Student: The target is a DUF4142 domain-containing protein from Acetobacteraceae, with this sequence: MLLPSRRQVLTCSSLVVSLFSLSACLHPGQPPAPPLPDLAKAAPFTAADTSFAAKLNDVELTHIALANLAKTHAARSDIAQLGTTIVKDLTDNHDKLTALATTGTATLAAKPSAKNQKIIDQMQRLHGAAFDRSYARYLASNTKTTSLFIDASNATSTNADLVKVATDLKTKLLGYEAQVK

The starting design is a 74-residue minibinder: QELRRARRAYDEAMEKLIEQLQDVLQQMEQNKGGSSQQKQQQKQRAQQLLQQFNRLLDQDPDLFLDEEQARQQQ

The predicted pose of the binder on its target:
């Protein structure tokens, strides 16, 4: 173990510094890493991410509320059963969306938008065949616009986790619309 | 009759926006080998159309259920 071995010991000193910088910093002598965004943790939501997630949140909360109405207001038993399925599926997806927003330090609304709450309130007054027609029409119209919103947002998004949650929502809505037709 | 005109105007504006947004999304998908400048222009166009689309959705009058109420009265 001679001076050439001390150069290897200096390499071991780099390993010691690597121990201090495990997973966080592998290059000791770099003053730099005050920007914690280069860590393995997810970055905060951008303004675009927040807007995207807020729209997804509103769509999901609205569908969950209307599906809960379908369980008791529908005349068609298949629509009532679909309501149970939608509540389960979209609550699961909404939990994922909420977790992403929390990790991204964004706050999502706990209630539907005022516009969508008005739709929910109007649907709450409908029962039987009138509910069935309005619910089917809502599913068709909202699935079309929500699918396009998701496609456009995914094409311009850099947040892969949010793209996944949105794509799962789109897939489920298309399936629900097909069942009600 | 005024509600029918407002709904028709909304549907027509929405239909135009949908077509324009679908067109730019298709161009973006087809332009995989396009120049960086073309890709950026298409992305900016899609973002503009998306903002207009969201604004029109937020301005949607309460026509969805008004038409159902009118149908029930017939």
């Amino acid at each position: 173990m001679l001076l050439p071995s001390r150069r290897q010991v200096l390499t071991c000193s780099s390993l010691v510094v690597s121990l201090f910088s495990l997973s966080a910093c592998l290059h000791p002598g770099q003053p730099p890493a005050p920007p914690l965004p280069d860590l393995a943790k997810a970055a905060p939501f951008t303004a675009a991410d927040t807007s995207f997630a807020a729209k997804l949140n509103d769509v999901e909360l609205t569908h969950i509320a209307l599906a809960n109405l379908a369980k008791t207001h529908a005349a068609r038993s298949d629509i009532a059963q679909l309501g149970t399925t939608i509540v389960k599926d979209l609550t699961d997806n909404h939990d994922k969306l909420t977790a992403l927003a929390t990790t991204g330090t964004a706050t999502l609304a706990a209630k539907p938008s005022a516009k969508n709450q008005k739709i929910i309130d109007q649907m709450q007054r409908l029962h039987g065949a009138a509910f069935d027609r309005s619910y089917a029409r809502y599913l068709a119209s909202n699935t079309k616009t929500t699918s396009l919103f998701i496609d456009a947002s995914n094409a311009t998004s850099t947040n892969a986790d949010l793209v996944k949650v949105a794509t799962d929502l789109k897939t489920k809505l298309l399936g629900y619309e097909a069942q009600v037709k | 009759q005024e509600l029918r005109r407002a709904r028709r105007a909304y549907d027509e504006a929405m239909e135009k926006l949908i077509e324009q947004l679908q067109d730019v999304l298709q161009q973006m998908e087809q332009n995989k080998g396009g120049s960086s400048q073309q890709k950026q222009q298409q992305k900016q166009r899609a973002q503009q159309l998306l903002q207009q689309f969201n604004r029109l959705l937020d301005q949607d009058p309460d026509l969805f259920l008004d038409e159902e109420q009118a149908r029930q009265q017939q």

Where does it sit?

Tutor: Its two helices lie against a mostly helical site. Binder I18, L21, L25, L50, F53 and L57 cover a patch around target T145, L148, F149 and A152, while binder D58 and E67 form salt bridges with target K55 and R137. All structures and outcomes here are computed, with no experiment to confirm them. Each variant is compared with the reference, the best design so far.

Student: If R7W, L21V and E68Q are made, does binding suffer?

Tutor: Yes, predicted binding suffers badly. In the reference, L21 rests on target L148 and A152, while R7 and E68 have no steady partner. The variant cannot be placed reliably, so its contacts offer no explanation.

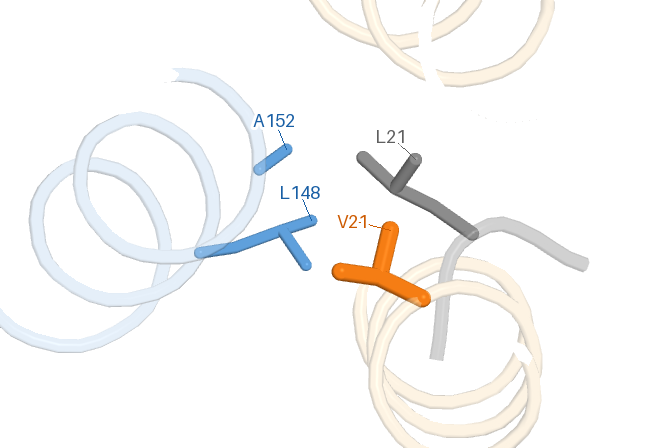
L21V beside target L148 and A152, with the old side chain gray, the new one orange and the target residues blue. Here and below, any dashes link polar atoms that lie close in one sampled model; a bond that most other predictions lack is treated as absent in the text.

Student: Any binding benefit from M28F, D60H and Q72M?

Tutor: None, they are a large predicted liability. M28 sits against target A155, whereas F28 only grazes it and T156. H60 loses a faint contact with target K115, and M72 just brushes target L126. Binder L21 also comes off target L148 and A152, so looser packing may be the cause.

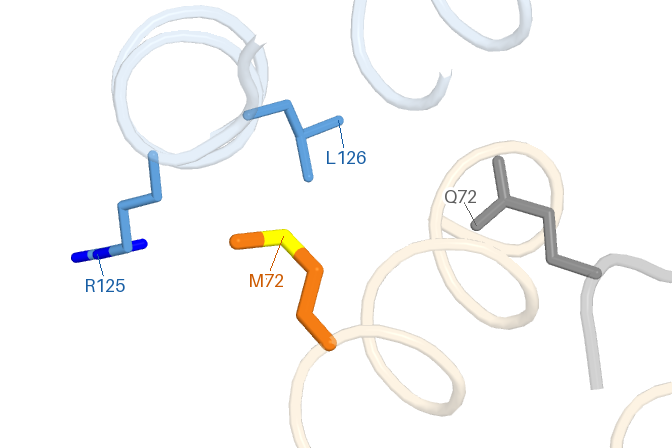
Q72M near target R125 and L126, with the old binder laid onto the new pose.

Student: Do L25F and D62L hurt or help binding?

Tutor: They hurt predicted binding severely. Position 25 shifts from target D151 and A152 to L148 and A152, and the previously free position 62 meets target K118. Binder L21 loses target L148, and binder Q47 loses target T156. The ring may displace its neighbor, though the two mutations are not separated.

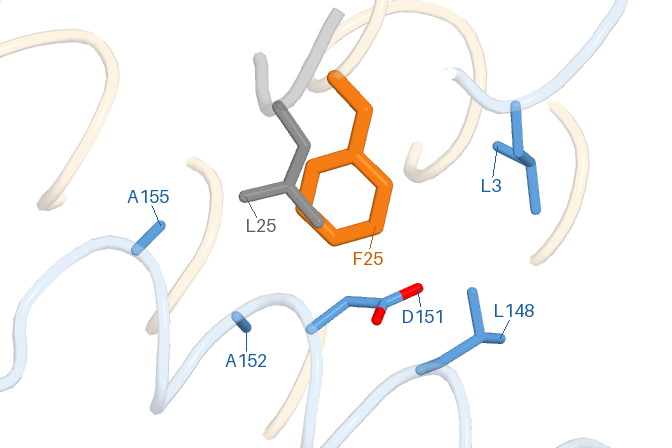
L25F among target L148, D151, A152 and A155.

Student: What's the binding outcome of L57F and L65Q?

Tutor: A large predicted reduction. L57 lies against target T145, but F57 only skims it and K115. Q65 gives up leucine's contact with target Q122, and binder F53 loses target L148. The leucines plausibly fit these surfaces better than a rigid ring and a polar amide.

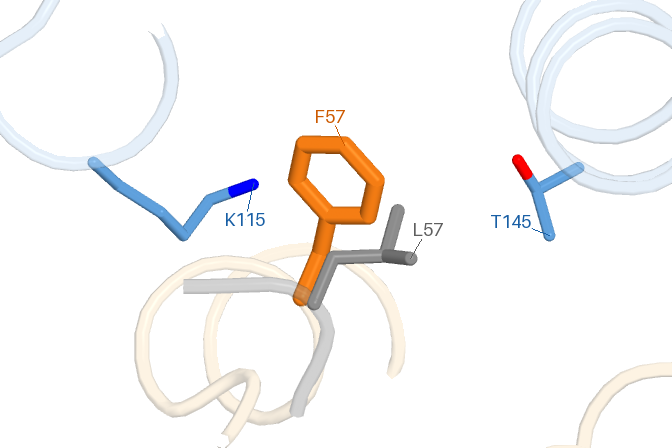
L57F beside target K115 and T145.

Student: Do L21F, Q22F and F53G raise binding?

Tutor: They don't; they lower predicted binding sharply, leaving no dependable pose. In the reference, L21 touches target L148 and A152, Q22 grazes target L148, and F53 spans target T145, L148 and F149. Glycine removes that side chain and tends to destabilize helices, but either new ring could also be responsible.

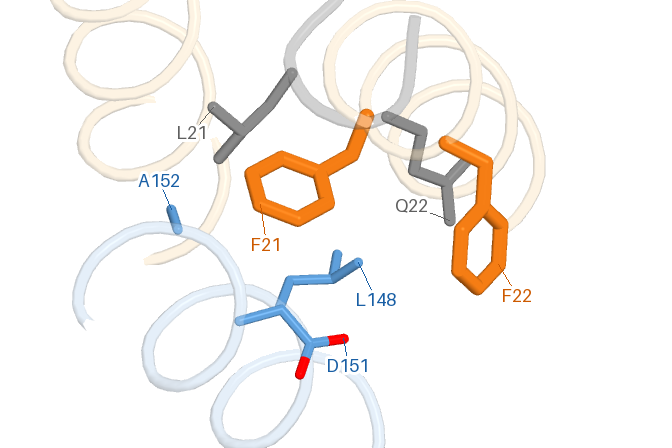
L21F and Q22F near target L148, D151 and A152.

Student: Would binding suffer with F53Y and Q72R?

Tutor: No, it is predicted to improve, and this variant becomes the reference. Y53 keeps the ring's contacts with target T145, L148 and F149 and adds a hydrogen bond to the T145 backbone. Position 72, previously free, now leans on target L126, though near the like charge of target R133. The added hydroxyl may help, but neither mutation is tested alone.

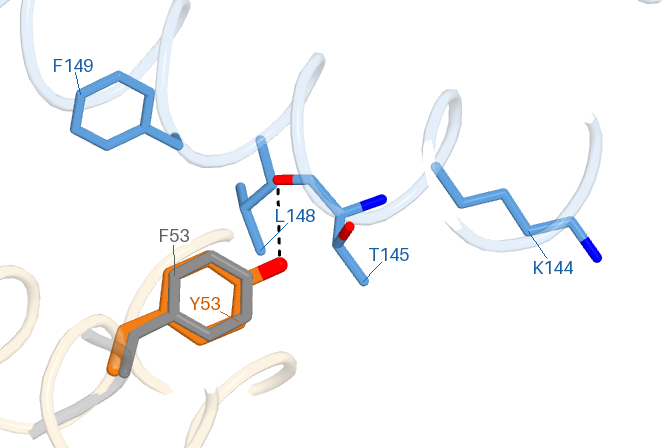
F53Y among target K144, T145, L148 and F149.

Student: Is there any benefit from S36P, Q47K and D60E?

Tutor: Yes, a predicted benefit, and all three carry forward. Position 36 stays off the target, and K47 keeps the contact with target T156. Where D60 has no steady partner, the longer E60 hydrogen bonds to target T145. Target K115 also gains a salt bridge from binder D62 and a hydrogen bond with the backbone of binder D58. This polar network may explain the gain.

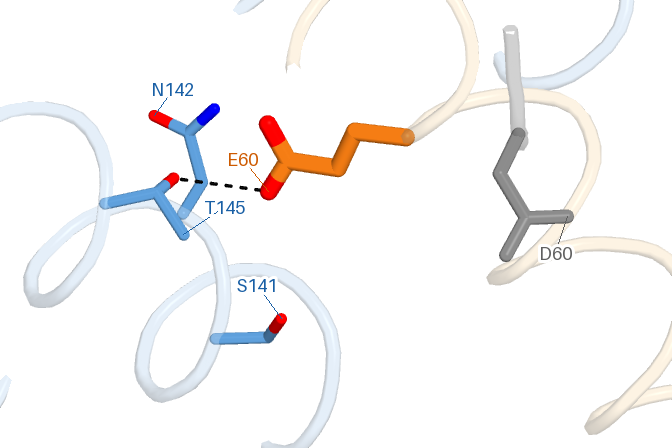
D60E beside target S141, N142 and T145.

Student: Do K43Y and L65F help or hurt?

Tutor: They hurt predicted binding. Y43 loses lysine's contact with target T156. F65 keeps target K118 and Q122, adding a backbone hydrogen bond to the latter, but loses target I119, as does binder P61. Thinner packing in both regions may outweigh the new bond.

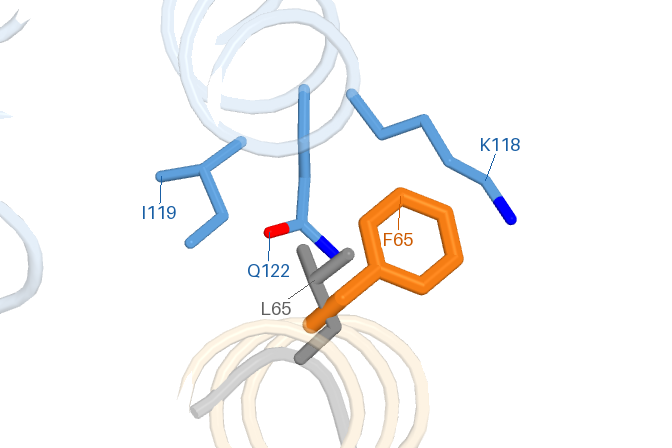
L65F beside target K118, I119 and Q122.

Student: What happens to binding with A46L and Y53W?

Tutor: A large computed reduction. L46 reaches target A152 and T156, where alanine only grazes T156. W53 covers target T145, L148 and F149 but lacks tyrosine's hydrogen bond. Binder L21, K43 and L50 each lose a contact, suggesting that the added bulk props the surfaces apart.

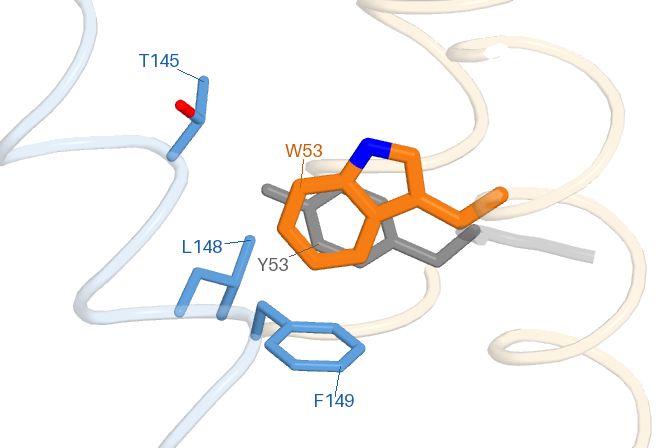
Y53W against target T145, L148 and F149.

Student: Say whether L25A, L65E and R71K raise binding.

Tutor: They don't; predicted binding falls steeply, with no trustworthy pose. In the reference, L25 touches target D151 and A152, L65 touches target K118, I119 and Q122, and R71 lies against target R137 despite their like charges. Losing both hydrophobic leucines is a plausible cause.

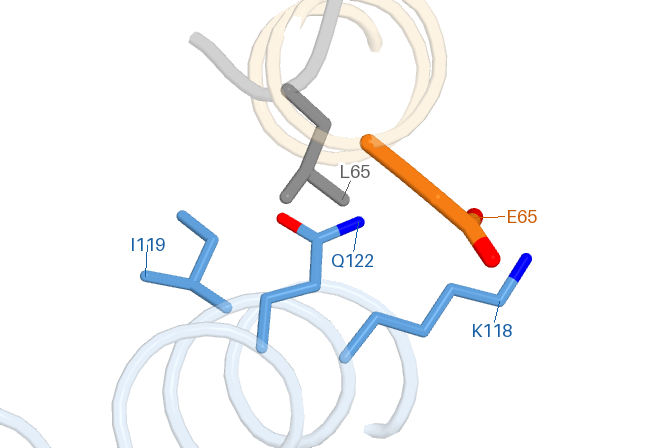
L65E near target K118, I119 and Q122.

Student: If L25K and P61F are made, does binding suffer?

Tutor: Yes, it is expected to suffer greatly. Lysine replaces the leucine lying on target D151 and A152, and a large ring replaces the compact proline on target K115 and I119. Losing proline may also alter the backbone, but the pose is too uncertain to tell.

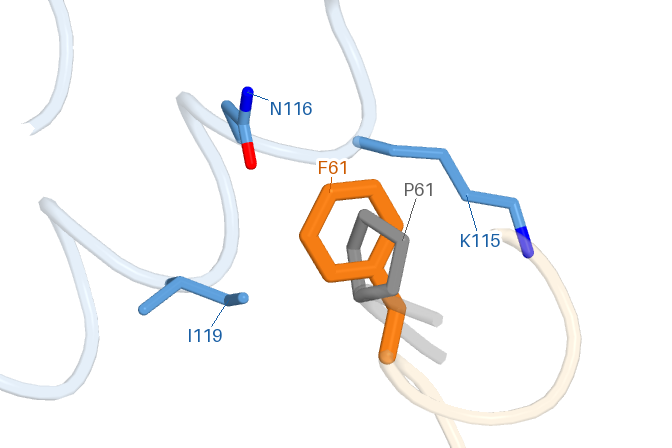
P61F near target K115, N116 and I119.

Student: Any benefit from I18Y and E68A?

Tutor: None, the pair is a predicted liability. Y18 keeps target L148 and adds K144, but A68 forfeits glutamate's hydrogen bond to target S134 and salt bridge with target R137. Binder E60 also loses target T145. These losses may outweigh a new salt bridge between binder D62 and target K118.

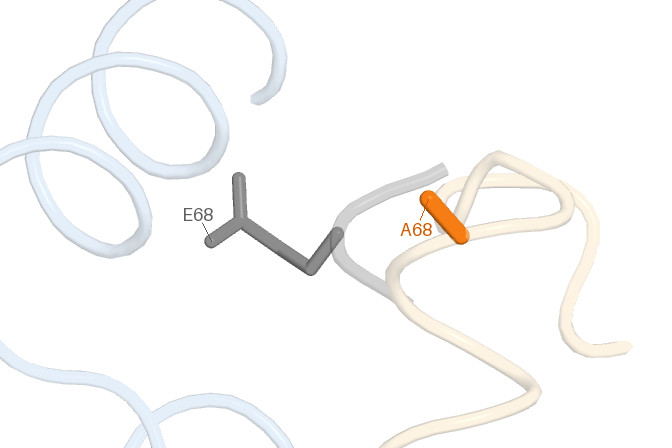
E68A, with the old binder laid onto the new pose.

Student: Say whether Y53A and N54T hurt or help.

Tutor: They help predicted binding, and both join the reference. A53 keeps target L148 but loses F149 and the T145 hydrogen bond. T54 only brushes target K55 and F149, where N54 makes fuller contact. Meanwhile binder Y10 hydrogen bonds to target T145, and binder M14 settles against it. The smaller side chains may let the first helix move in, although binder L21 and L25 give up some contacts.

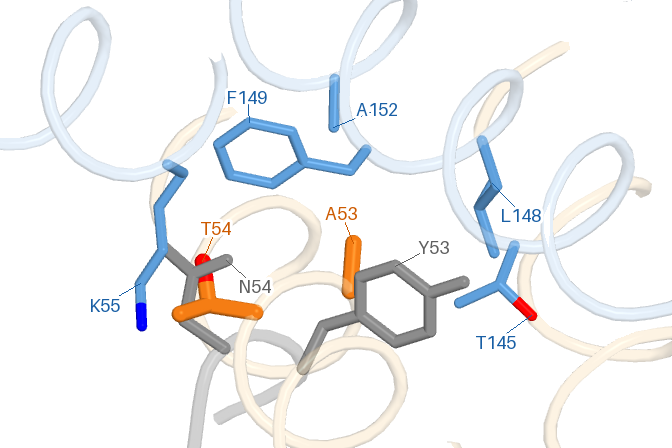
Y53A and N54T among target K55, T145, L148, F149 and A152.

Student: What's the outcome of Q51A and D62S?

Tutor: A large reduction in predicted binding. Position 51 has no steady partner either way. S62 loses aspartate's salt bridge with target K115, merely grazing it and I119, and the binder adopts a different pose. The lost charge pair is the likelier cause, though it is not isolated.

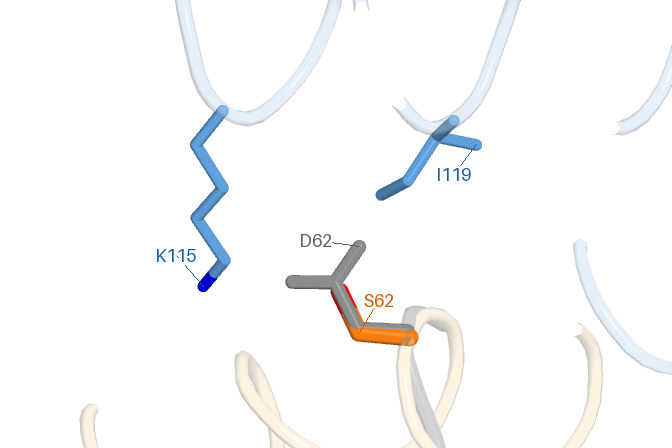
D62S near target K115 and I119, with the old binder laid onto the new pose.

Student: Do Q22E and D66E raise binding?

Tutor: They don't; predicted binding is about flat, so the reference stays. Neither position holds the target before or after. Contacts appear elsewhere, including a salt bridge from binder E15 to target K144, without a clear benefit.

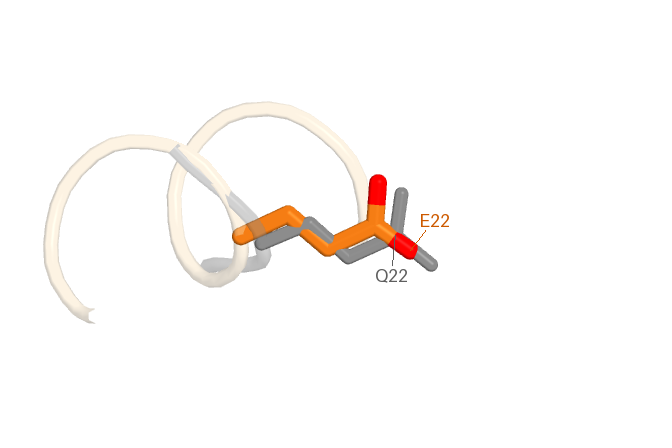
A close-up of Q22E on the binder.

Student: Which design is best overall?

Tutor: The one carrying S36P, Q47K, F53A, N54T, D60E and Q72R. Its predicted binding is far better than the start's, and its interface is modelled with confidence: QELRRARRAYDEAMEKLIEQLQDVLQQMEQNKGGSPQQKQQQKQRAKQLLQQATRLLDQEPDLFLDEEQARRQQ

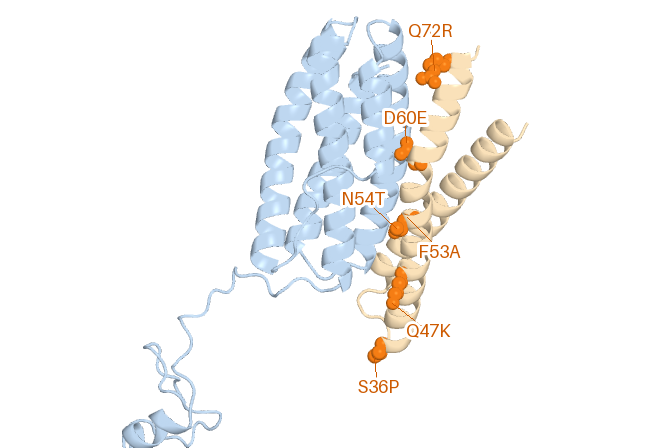
The final complex, with the target pale blue, the binder pale orange and the side chains that differ from the start as orange spheres.

Student: What does this target want from a binder?

Tutor: The predictions favor aliphatic side chains at binder 14, 17, 18, 21, 25, 50 and 57, covering the target helix around T145, L148, F149, A152 and A155. Binder 53 needs no ring: alanine, together with T54, does best, with binder Y10 bonding to target T145. Binder P61, F64 and L65 form a second nonpolar cluster around target K115, I119 and M123.

They also favor acidic side chains alongside this packing. Binder D58 pairs with target K55, binder D62 with target K115, and binder E67 and E68 with target R137, while binder E60 hydrogen bonds to target S141 and N142.

They disfavor variants that put rings in place of aliphatic contact residues, tryptophan or glycine at 53, or polar residues at 25 or 65, and those that remove the acids at 62 or 68. Since every variant combines mutations, each single-position preference remains an inference.